Designing an antibody Fv against the chi subunit of DNA polymerase III

Target, the chi subunit: MTEINFHHGAADPLAHACRLLTKAYQRGARVAVTASSSERLAQLDVMLWTYDPLAFVPHARLRAGAAPAERLAPTPIWLLDRAADAPHHEVLVNLGPEVPAGFESFERLFEIVGKDDEERRAGRQRWRYFESRGYEIRPHEVRG

Starting antibody: VH: QITLKESGPTLVKPTQTLTLTCTFSGFSLSTDRVILSWIRQPPGKALEWLASILEEDFNSYNPSLKSRLTVTKDTSKNQVVLTMTNMDPVDTATYYCARFGRGGDVYWGQGTLVTVSS VL: DIQMTQSPSSLSTSVGDRVTITCRASQDNGARAAWYQQKPGKAPKLLIYDDSKLQSGVASRFSGSGSGTDFTFTISSLQPEDVATYFCQQFYPGLQTFGQGTKLEIK

Folding the sequences together gives this model.
């Protein structure tokens, strides 16, 4: 049963995701990322390479319905239009407002929720979804 | 070959605005994944980051100095300009322009000493 | 915000000695460390990046390590030309932070 981690109160959800992804990479984790839009994932791409410009946090983008190139198979972090297209199923990070379809195939899910009213509403809906289905939710209040 | 050079006044009076120019060659801020930054060092003291250009229209500033700093670019001249308002004698420092790139691809200008004195 | 606390602030030791300098970040943001050498009147020179990667053209007596919030820079056998100030650096998206520096001298 997927472990649900709920990171709420983020002042900047993309910055929080960047920190989380960088730490996950350093621990050898394989991570898929979903968001509300392709444009949001493009912003995350810029933030990831500027997080440590001297080194590289390896990541790749996969558009809906595309297959990963074989040469990219070792890539640890994937920015995805759809969670179902993930080449790895260790960790899913969701920045989008809805429960990501296909999350059940992942060992762990991280839900990131910002501070604004719209994000809080969507976050409460996702929380209730997991709670109603018997998931144990691990909350974490994001500082800053 | 990648080069960076700082230019501008070496002496300013208290309350004046400092304008420094970094002239660079051998790379592009729009196509290369690099950060171009202003960093200062008071004589005998630690380095202090001031500001960076991350992408074409995306800048960042040291939060403690943000109200005094502006970074702009002129792509036709391969220049990045730092403006720092309300200069004070404690702002006396060597000012560096630096480029930070992937794989440890780091370049510093030679620095320019700016003295703030009446 | 991230602060780097570097120690010691100064160090005086003998040629051939092992030198160790540390930096501690105020929080673990997953960021890696870079290490610079600076001689008087000169721009900083990158020695180590990504915690432990040796920059091209840098002597193998220099090394780095670290994880979490604790980062270490080592000179395995001090040489006369290593007299300089050394400092660490980290990036954070849109920001940078430098250690206070360690002035290294030979007795």
């Amino acid at each position: 049963m997927t472990e649900i981690n709920f990171h709420h109160g983020a002042a900047d959800p993309l910055a929080h995701a960047c920190r989380l992804l960088t730490k996950a990479y350093q621990r050898g984790a394989r991570v898929a990322v979903t968001a509300s839009s392709s444009e949001r994932l493009a912003q995350l791409d810029v933030m990831l390479w500027t997080y440590d410009p001297l080194a590289f946090v390896p990541h790749a983008r996969l558009r809906a319905g595309a297959a990963p190139a074989e040469r990219l198979a070792p890539t640890p972090i994937w920015l995805l239009d759809r969670a179902a297209d993930a080449p790895h199923h260790e960790v899913l990070v969701n920045l989008g407002p809805e429960v990501p379809a296909g999350f059940e195939s992942f060992e762990r899910l991280f839900e990131i929720v910002g501070k604004d009213d719209e994000e809080r509403r969507a976050g409460r809906q996702r929380w209730r979804y997991f709670e109603s289905r018997g998931y144990e939710i691990r909350p974490h209040e994001v500082r800053g | 070959q990648i080069t960076l050079k700082e230019s501008g006044p070496t002496l300013v009076k208290p309350t004046q605005t400092l304008t420094l120019t970094c002239t660079f060659s051998g790379f592009s801020l729009s196509t290369d994944r690099v950060i171009l930054s202003w960093i200062r060092q008071p004589p005998g003291k630690a380095l202090e980051w001031l500001a960076s250009i991350l992408e074409e229209d995306f800048n960042s500033y040291n939060p403690s100095l943000k109200s005094r700093l502006t970074v702009t670019k002129d792509t036709s001249k391969n220049q990045v300009v730092l403006t720092m308002t309300n200069m004070d004698p404690v702002d006396t420092a060597t000012y560096y322009c630096a480029r930070f790139g992937r794989g440890g691809d780091v370049y510093w200008g030679q620095g320019t000493l700016v003295t703030v004195s009446s | 915000d991230i602060q780097m606390t570097q120690s010691p602030s100064s160090l005086s030791t003998s040629v051939g000695d092992r030198v160790t300098i540390t930096c501690r970040a105020s929080q673990d943001n997953g960021a890696r460390a870079a290490w610079y050498q600076q001689k008087p009147g000169k721009a900083p020179k990158l020695l180590i990046y990504d915690d432990s990667k040796l920059q091209s053209g840098v002597a193998s007596r220099f090394s780095g390590s670290g994880s979490g919030t604790d980062f270490t820079f080592t000179i395995s056998s001090l040489q006369p030309e290593d007299v300089a100030t050394y400092f660490c650096q980290q990036f954070y998206p849109g920001l940078q932070t430098f250690g206070q520096g360690t002035k290294l001298e030979i007795k």

The site centres on a target helix carrying Asp45, Trp49 and Tyr51, and the following loop, Asp52 to Phe56. Antibody residues are marked heavy or light; unmarked residues belong to the target. Numbering runs sequentially along each chain. Each step mutates the baseline, the best design so far. All structures and binding effects are computed, not measured, and may be mistaken.

Step 1. Problem: Heavy Gly104 forms a backbone hydrogen bond with target Leu54. Determine whether predicted binding rises after heavy Gly104Val. Solution: No, it falls. No reliable pose emerges, but a branched side chain may distort this loop.

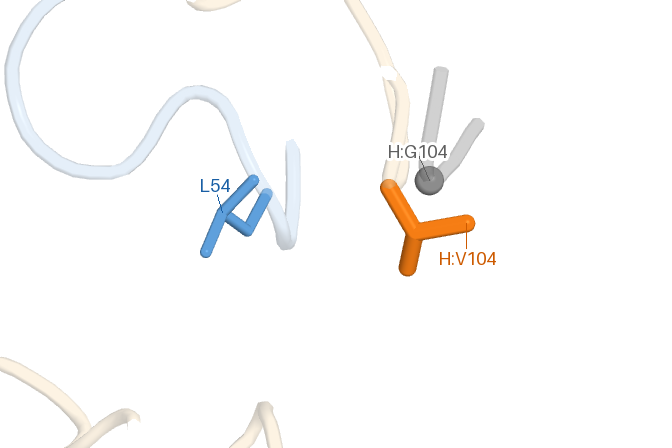
Heavy Gly104Val beside target Leu54, with the old residue gray, the new one orange and the target blue. In every panel, a dashed line is a polar contact in that particular model; some don't hold up in repeat predictions, and the text doesn't count them.

Step 2. Problem: Heavy Val34 grazes Trp49; heavy Arg102 bonds backbone to backbone with Pro53 and rests against Phe56. Do heavy Val34Ser and Arg102Tyr send predicted binding up or down, or leave it flat? Solution: Down. Without a dependable pose, the cause is unclear.

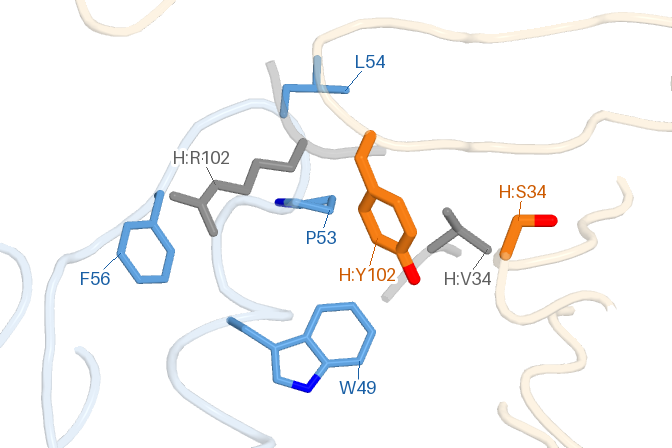
Heavy Arg102Tyr and Val34Ser overlaid on the baseline pose, with target Trp49, Pro53 and Phe56.

Step 3. Problem: Heavy Val34 grazes Trp49, light Asp28 grazes Lys23, and light Asp50 meets Ala55 near the like-charged Asp52. Do heavy Val34Phe, light Asp28Trp and light Asp50Val impair predicted binding? Solution: Yes, it is impaired. The pose is uncertain, and any relief of charge repulsion is apparently outweighed.

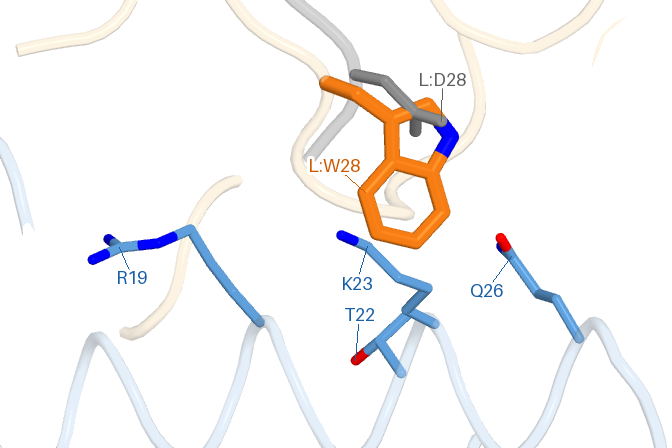
Light Asp28Trp with target Arg19, Thr22, Lys23 and Gln26.

Step 4. Problem: Light Asn29 makes a backbone hydrogen bond to Tyr51. Explain whether light Asn29Ser gains or loses predicted affinity. Solution: Neither; it is about the same, and the baseline stays. A backbone bond might tolerate another small polar residue, though no reliable pose confirms this.

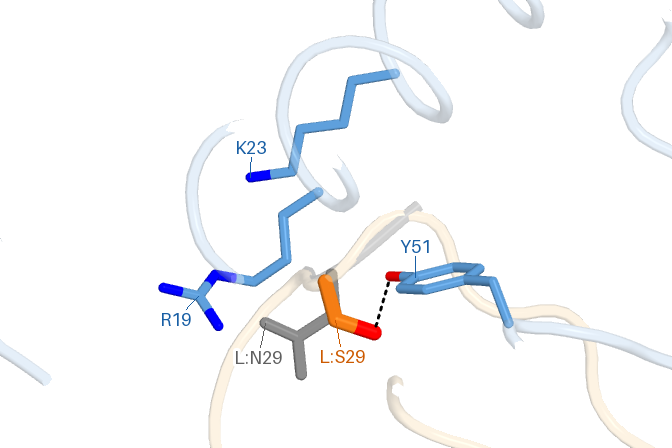
Light Asn29Ser with target Arg19, Lys23 and Tyr51.

Step 5. Problem: Heavy Phe100 lies against Leu54, and light Tyr92 against Tyr51. Are heavy Phe100Met and light Tyr92His a help, a hindrance, or neither for predicted binding? Solution: A hindrance. The pose is unresolved; the replacements may cover less hydrophobic surface.

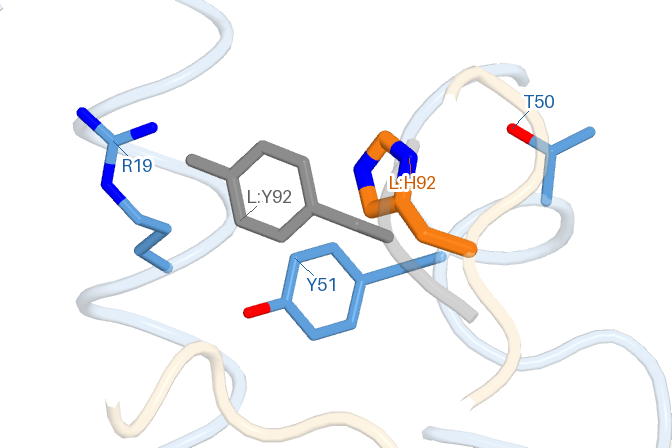
Light Tyr92His overlaid on the baseline pose, with target Arg19, Thr50 and Tyr51.

Step 6. Problem: Heavy Leu54 brushes Trp49, heavy Gly104 bonds to target Leu54, and light Asp28 brushes Lys23. Suppose heavy Leu54Val, heavy Gly104Leu and light Asp28Gln were present. Would the predicted binder be poorer? Solution: Yes, poorer. No pose is dependable, but step 1 makes the lost glycine a suspect.

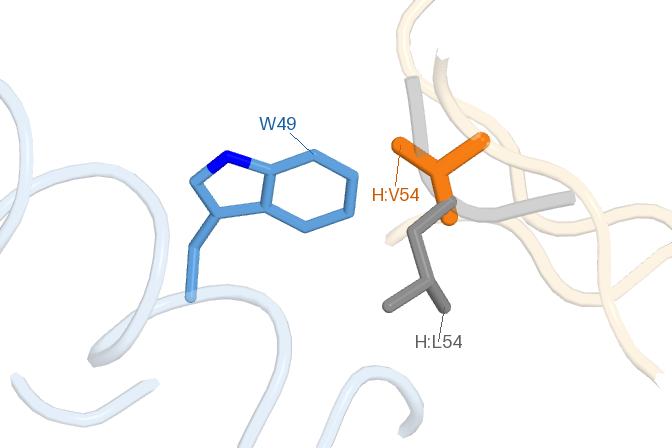
Heavy Leu54Val overlaid on the baseline pose, with target Trp49.

Step 7. Problem: Heavy Arg33 forms a salt bridge with Asp45 and leans on Trp49; light Asp50 sits by Asp52 and Ala55. Determine whether predicted binding rises after heavy Arg33His and light Asp50Ser. Solution: No, it falls. The pose is uncertain, but the shorter, mostly neutral histidine probably cannot keep the bridge.

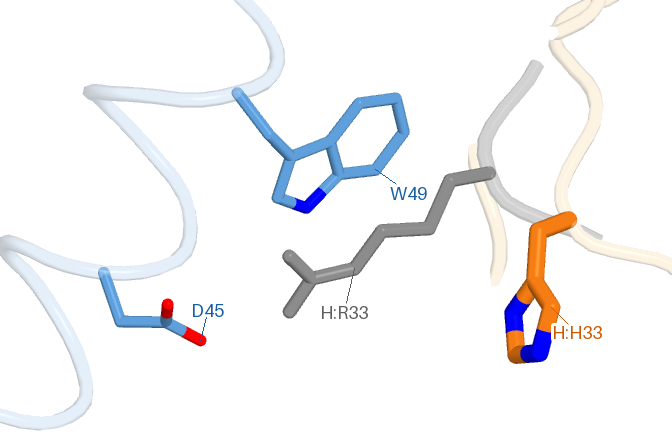
Heavy Arg33His overlaid on the baseline pose, with target Asp45 and Trp49.

Step 8. Problem: Heavy Glu55 contacts Trp49; light Pro93 contacts Met47 and Tyr51. Up, down, or flat: how do heavy Glu55Gln and light Pro93Phe affect predicted binding? Solution: Far up; both enter the baseline. Light Phe93 keeps the proline's partners and also reaches Ala15 and Cys18, while its backbone and that of light Gly94 bond to Thr50. Heavy Gln55 only grazes Trp49. The ring plausibly fills a hydrophobic hollow, and losing proline frees a backbone amide, though neither mutation is tested alone.

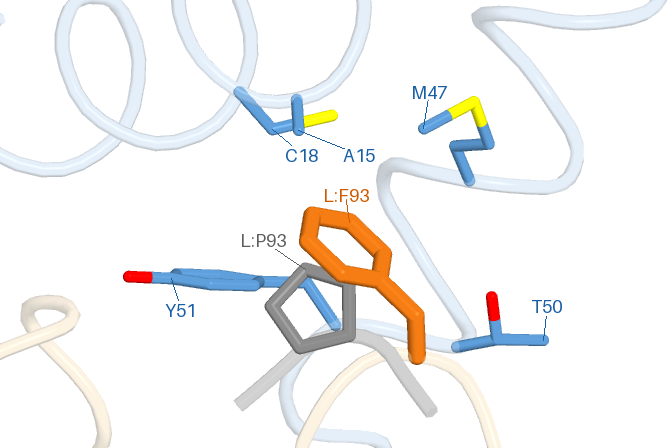
Light Pro93Phe with target Ala15, Cys18, Met47, Thr50 and Tyr51.

Step 9. Problem: Heavy Leu54 contacts Trp49 and Thr50, light Gly30 makes a backbone bond to Tyr51, and light Tyr92 touches Tyr51 and bonds to Arg19. Do heavy Leu54Gly, light Gly30His and light Tyr92Ser impair predicted binding? Solution: Yes. Those contacts fade or vanish, and light Phe93 loses its Thr50 bond. Trimming two large side chains likely costs more than new contacts elsewhere repay.

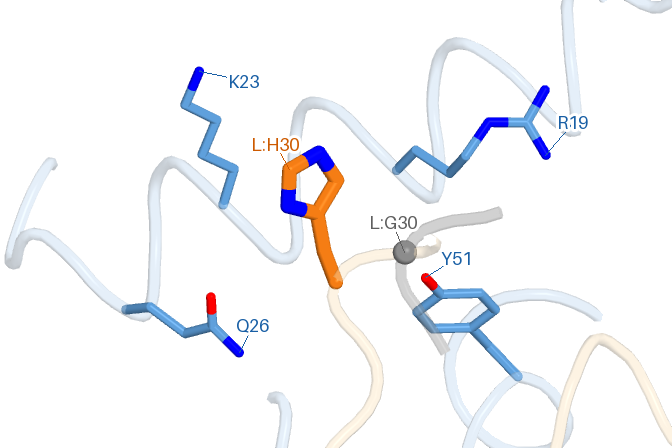
Light Gly30His with target Arg19, Lys23, Gln26 and Tyr51.

Step 10. Problem: Heavy Gly104 still bonds to target Leu54. Explain whether heavy Gly104Arg gains or loses predicted affinity. Solution: It loses affinity. The arginine finds no stable partner, heavy Phe100 leaves target Leu54, and neighbouring backbone bonds break or shift. As with valine and leucine, the loop seems to lack room for the side chain.

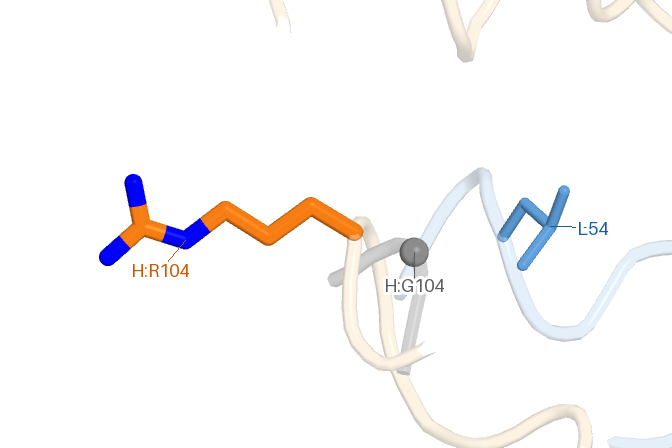
Heavy Gly104Arg with target Leu54.

Step 11. Problem: Heavy Gln55 grazes Trp49, light Phe93 sits among Ala15, Cys18, Met47 and Tyr51, and light Phe93 and Gly94 bond to Thr50. What is your verdict on heavy Gln55Leu with light Phe93Gln and Gly94Gln? Solution: A large hindrance to predicted binding. No reliable pose remains; polar glutamine probably suits the hollow poorly, although the other mutations may contribute.

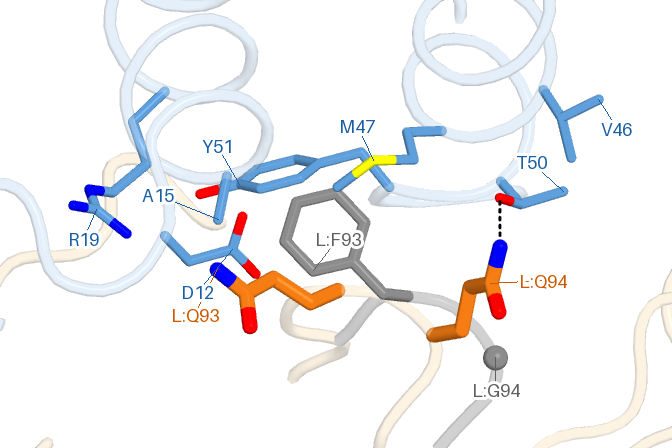
Light Phe93Gln and Gly94Gln with target Ala15, Met47, Thr50 and Tyr51.

Step 12. Problem: Heavy Leu54 contacts Trp49 and Thr50, light Ala31 grazes Tyr51, and light Ala33 has no stable target partner. Would heavy Leu54Val, light Ala31Thr and light Ala33Pro make a poorer predicted binder? Solution: No, a better one; all three are kept. Heavy Val54 retains Trp49, light Thr31 presses against Tyr51 and Asp52, and light Pro33 stays off the target. Light Asp28 gains a salt bridge and backbone bond with Arg19. These additions may explain the gain, but no single mutation can claim it.

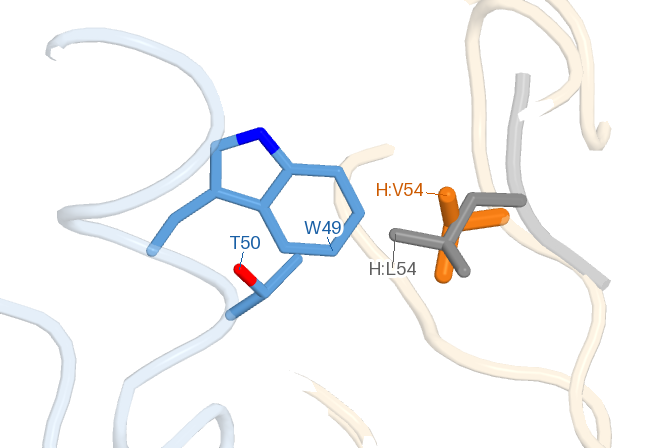
Heavy Leu54Val with target Trp49 and Thr50.

Step 13. Problem: Light Tyr92 rests against Tyr51. Determine whether predicted binding rises after light Tyr92Asn. Solution: No, it falls. Asparagine scarcely reaches Tyr51, and light Asp28 loses both links to Arg19, suggesting that the ring also braces the neighbouring loop.

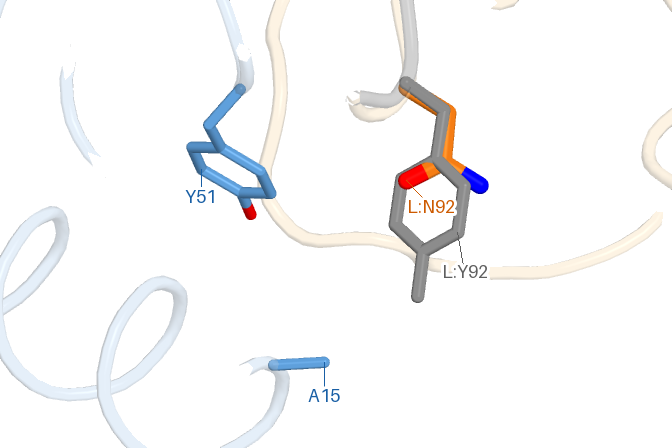
Light Tyr92Asn with target Ala15 and Tyr51.

Step 14. Problem: Heavy Phe100 contacts target Leu54; light Phe93 occupies its hollow and bonds to the Thr50 and Tyr51 backbone. Up, down, or flat: where does predicted binding go with heavy Phe100Tyr and light Phe93Pro? Solution: Far down. Heavy Tyr100 keeps its partner and adds Pro53, whereas light Pro93 loses Cys18, Met47 and both bonds. The proline is the likelier cause.

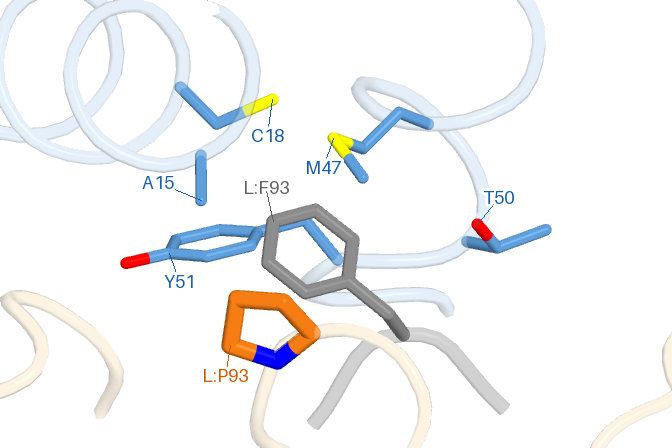
Light Phe93Pro with target Ala15, Cys18, Met47, Thr50 and Tyr51.

Step 15. Problem: Heavy Arg33 engages Asp45, Trp49 and His59; heavy Arg102 engages Pro53 and Phe56. Do heavy Arg33Phe and Arg102Met impair predicted binding? Solution: Yes, severely. Heavy Met102 preserves both contacts, but heavy Phe33 keeps only Trp49. The lost Asp45 salt bridge and His59 hydrogen bond probably matter most.

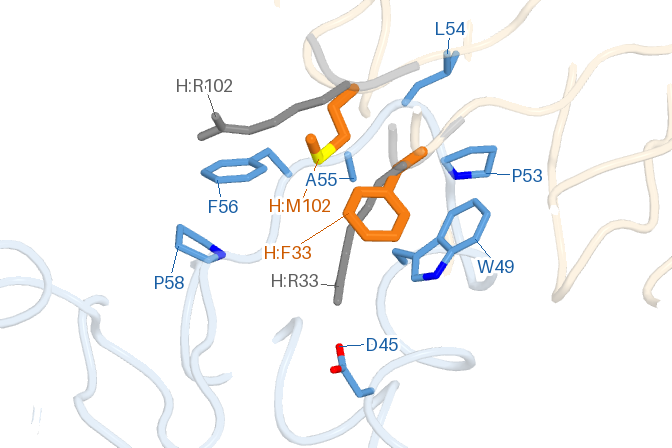
Heavy Arg102Met and Arg33Phe with target Asp45, Trp49, Pro53 and Phe56.

Step 16. Problem: Light Leu95 makes no lasting target contact. Explain whether light Leu95Arg gains or loses predicted affinity. Solution: It gains affinity and joins the baseline. The arginine has no stable target partner either. Heavy Glu56 now meets Val46 and heavy Gln55 loses its packing against Trp49, but these shifts do not clearly explain the gain.

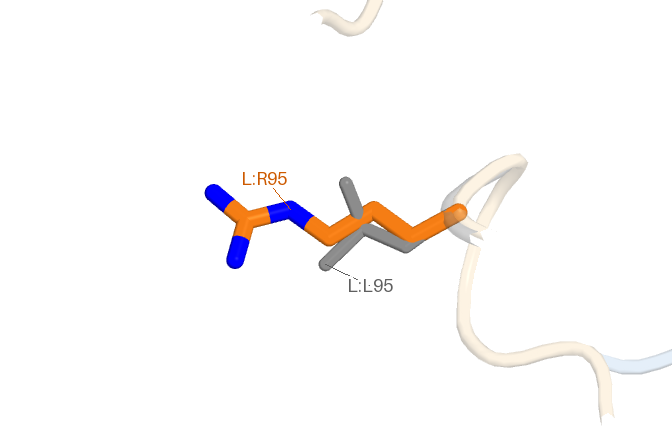
Light Leu95Arg, with no target residue near enough to draw.

Step 17. Problem: Heavy Gly101 skims target Pro53 and Leu54; light Gly30 skims Arg19 and Tyr51. Are heavy Gly101Met and light Gly30Trp a help, a hindrance, or neither for predicted binding? Solution: A large hindrance. Heavy Met101 adds no contact. Light Trp30 lies against Arg19 and Lys23, while light Asp28 loses its Arg19 links, perhaps displaced by the bulky ring.

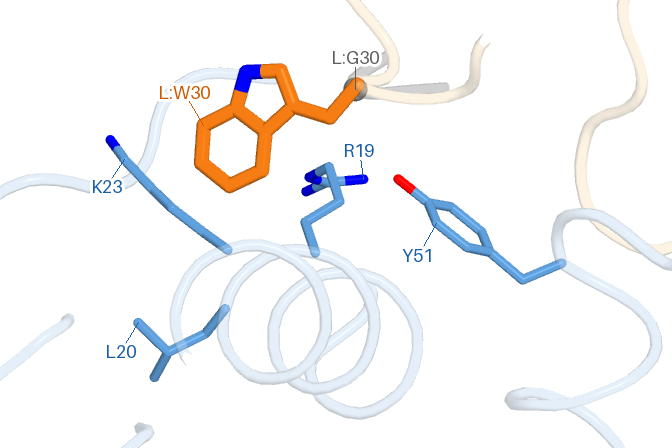
Light Gly30Trp with target Arg19, Leu20, Lys23 and Tyr51.

The best design comes from step 16 and is predicted to bind far better than the start, with a confidently modelled interface. It carries heavy Leu54Val and Glu55Gln, and light Ala31Thr, Ala33Pro, Pro93Phe and Leu95Arg.

Final antibody: VH: QITLKESGPTLVKPTQTLTLTCTFSGFSLSTDRVILSWIRQPPGKALEWLASIVQEDFNSYNPSLKSRLTVTKDTSKNQVVLTMTNMDPVDTATYYCARFGRGGDVYWGQGTLVTVSS VL: DIQMTQSPSSLSTSVGDRVTITCRASQDNGTRPAWYQQKPGKAPKLLIYDDSKLQSGVASRFSGSGSGTDFTFTISSLQPEDVATYFCQQFYFGRQTFGQGTKLEIK

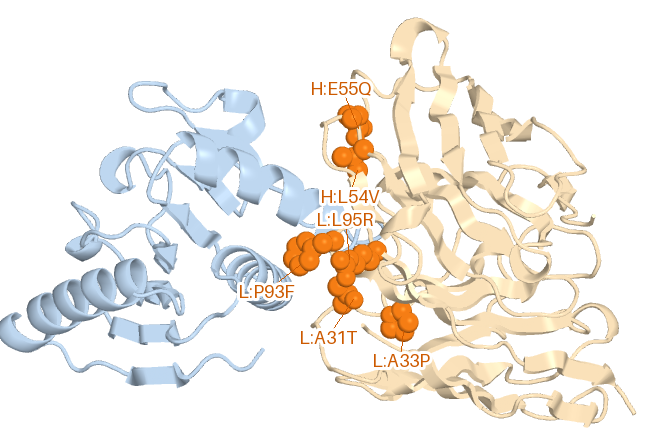
The final complex, with the target pale blue, the antibody pale orange and the mutated side chains as orange spheres.

On the target's helical surface, the predictions favor aromatic side chains: phenylalanine at light 93, reaching Ala15, Cys18, Met47 and Tyr51, and tyrosine at light 92 against Tyr51. Backbone bonds from light 93 and 94 to Thr50 accompany that packing. They also favor complementary charges, with heavy Arg33 facing Asp45 and light Asp28 facing Arg19, and, for unclear reasons, arginine at light 95.

Along the target loop, the favored design surrounds Leu54 with heavy Phe100 and Val106 and light Tyr49 and Phe91, while heavy 102 and 103 supply backbone bonds. The predictions argue against replacing glycine at heavy 104 or shrinking light 92. From combined mutations, they also discourage bulk at light 30, losing the ring at light 93, and removing the positive charge at heavy 33.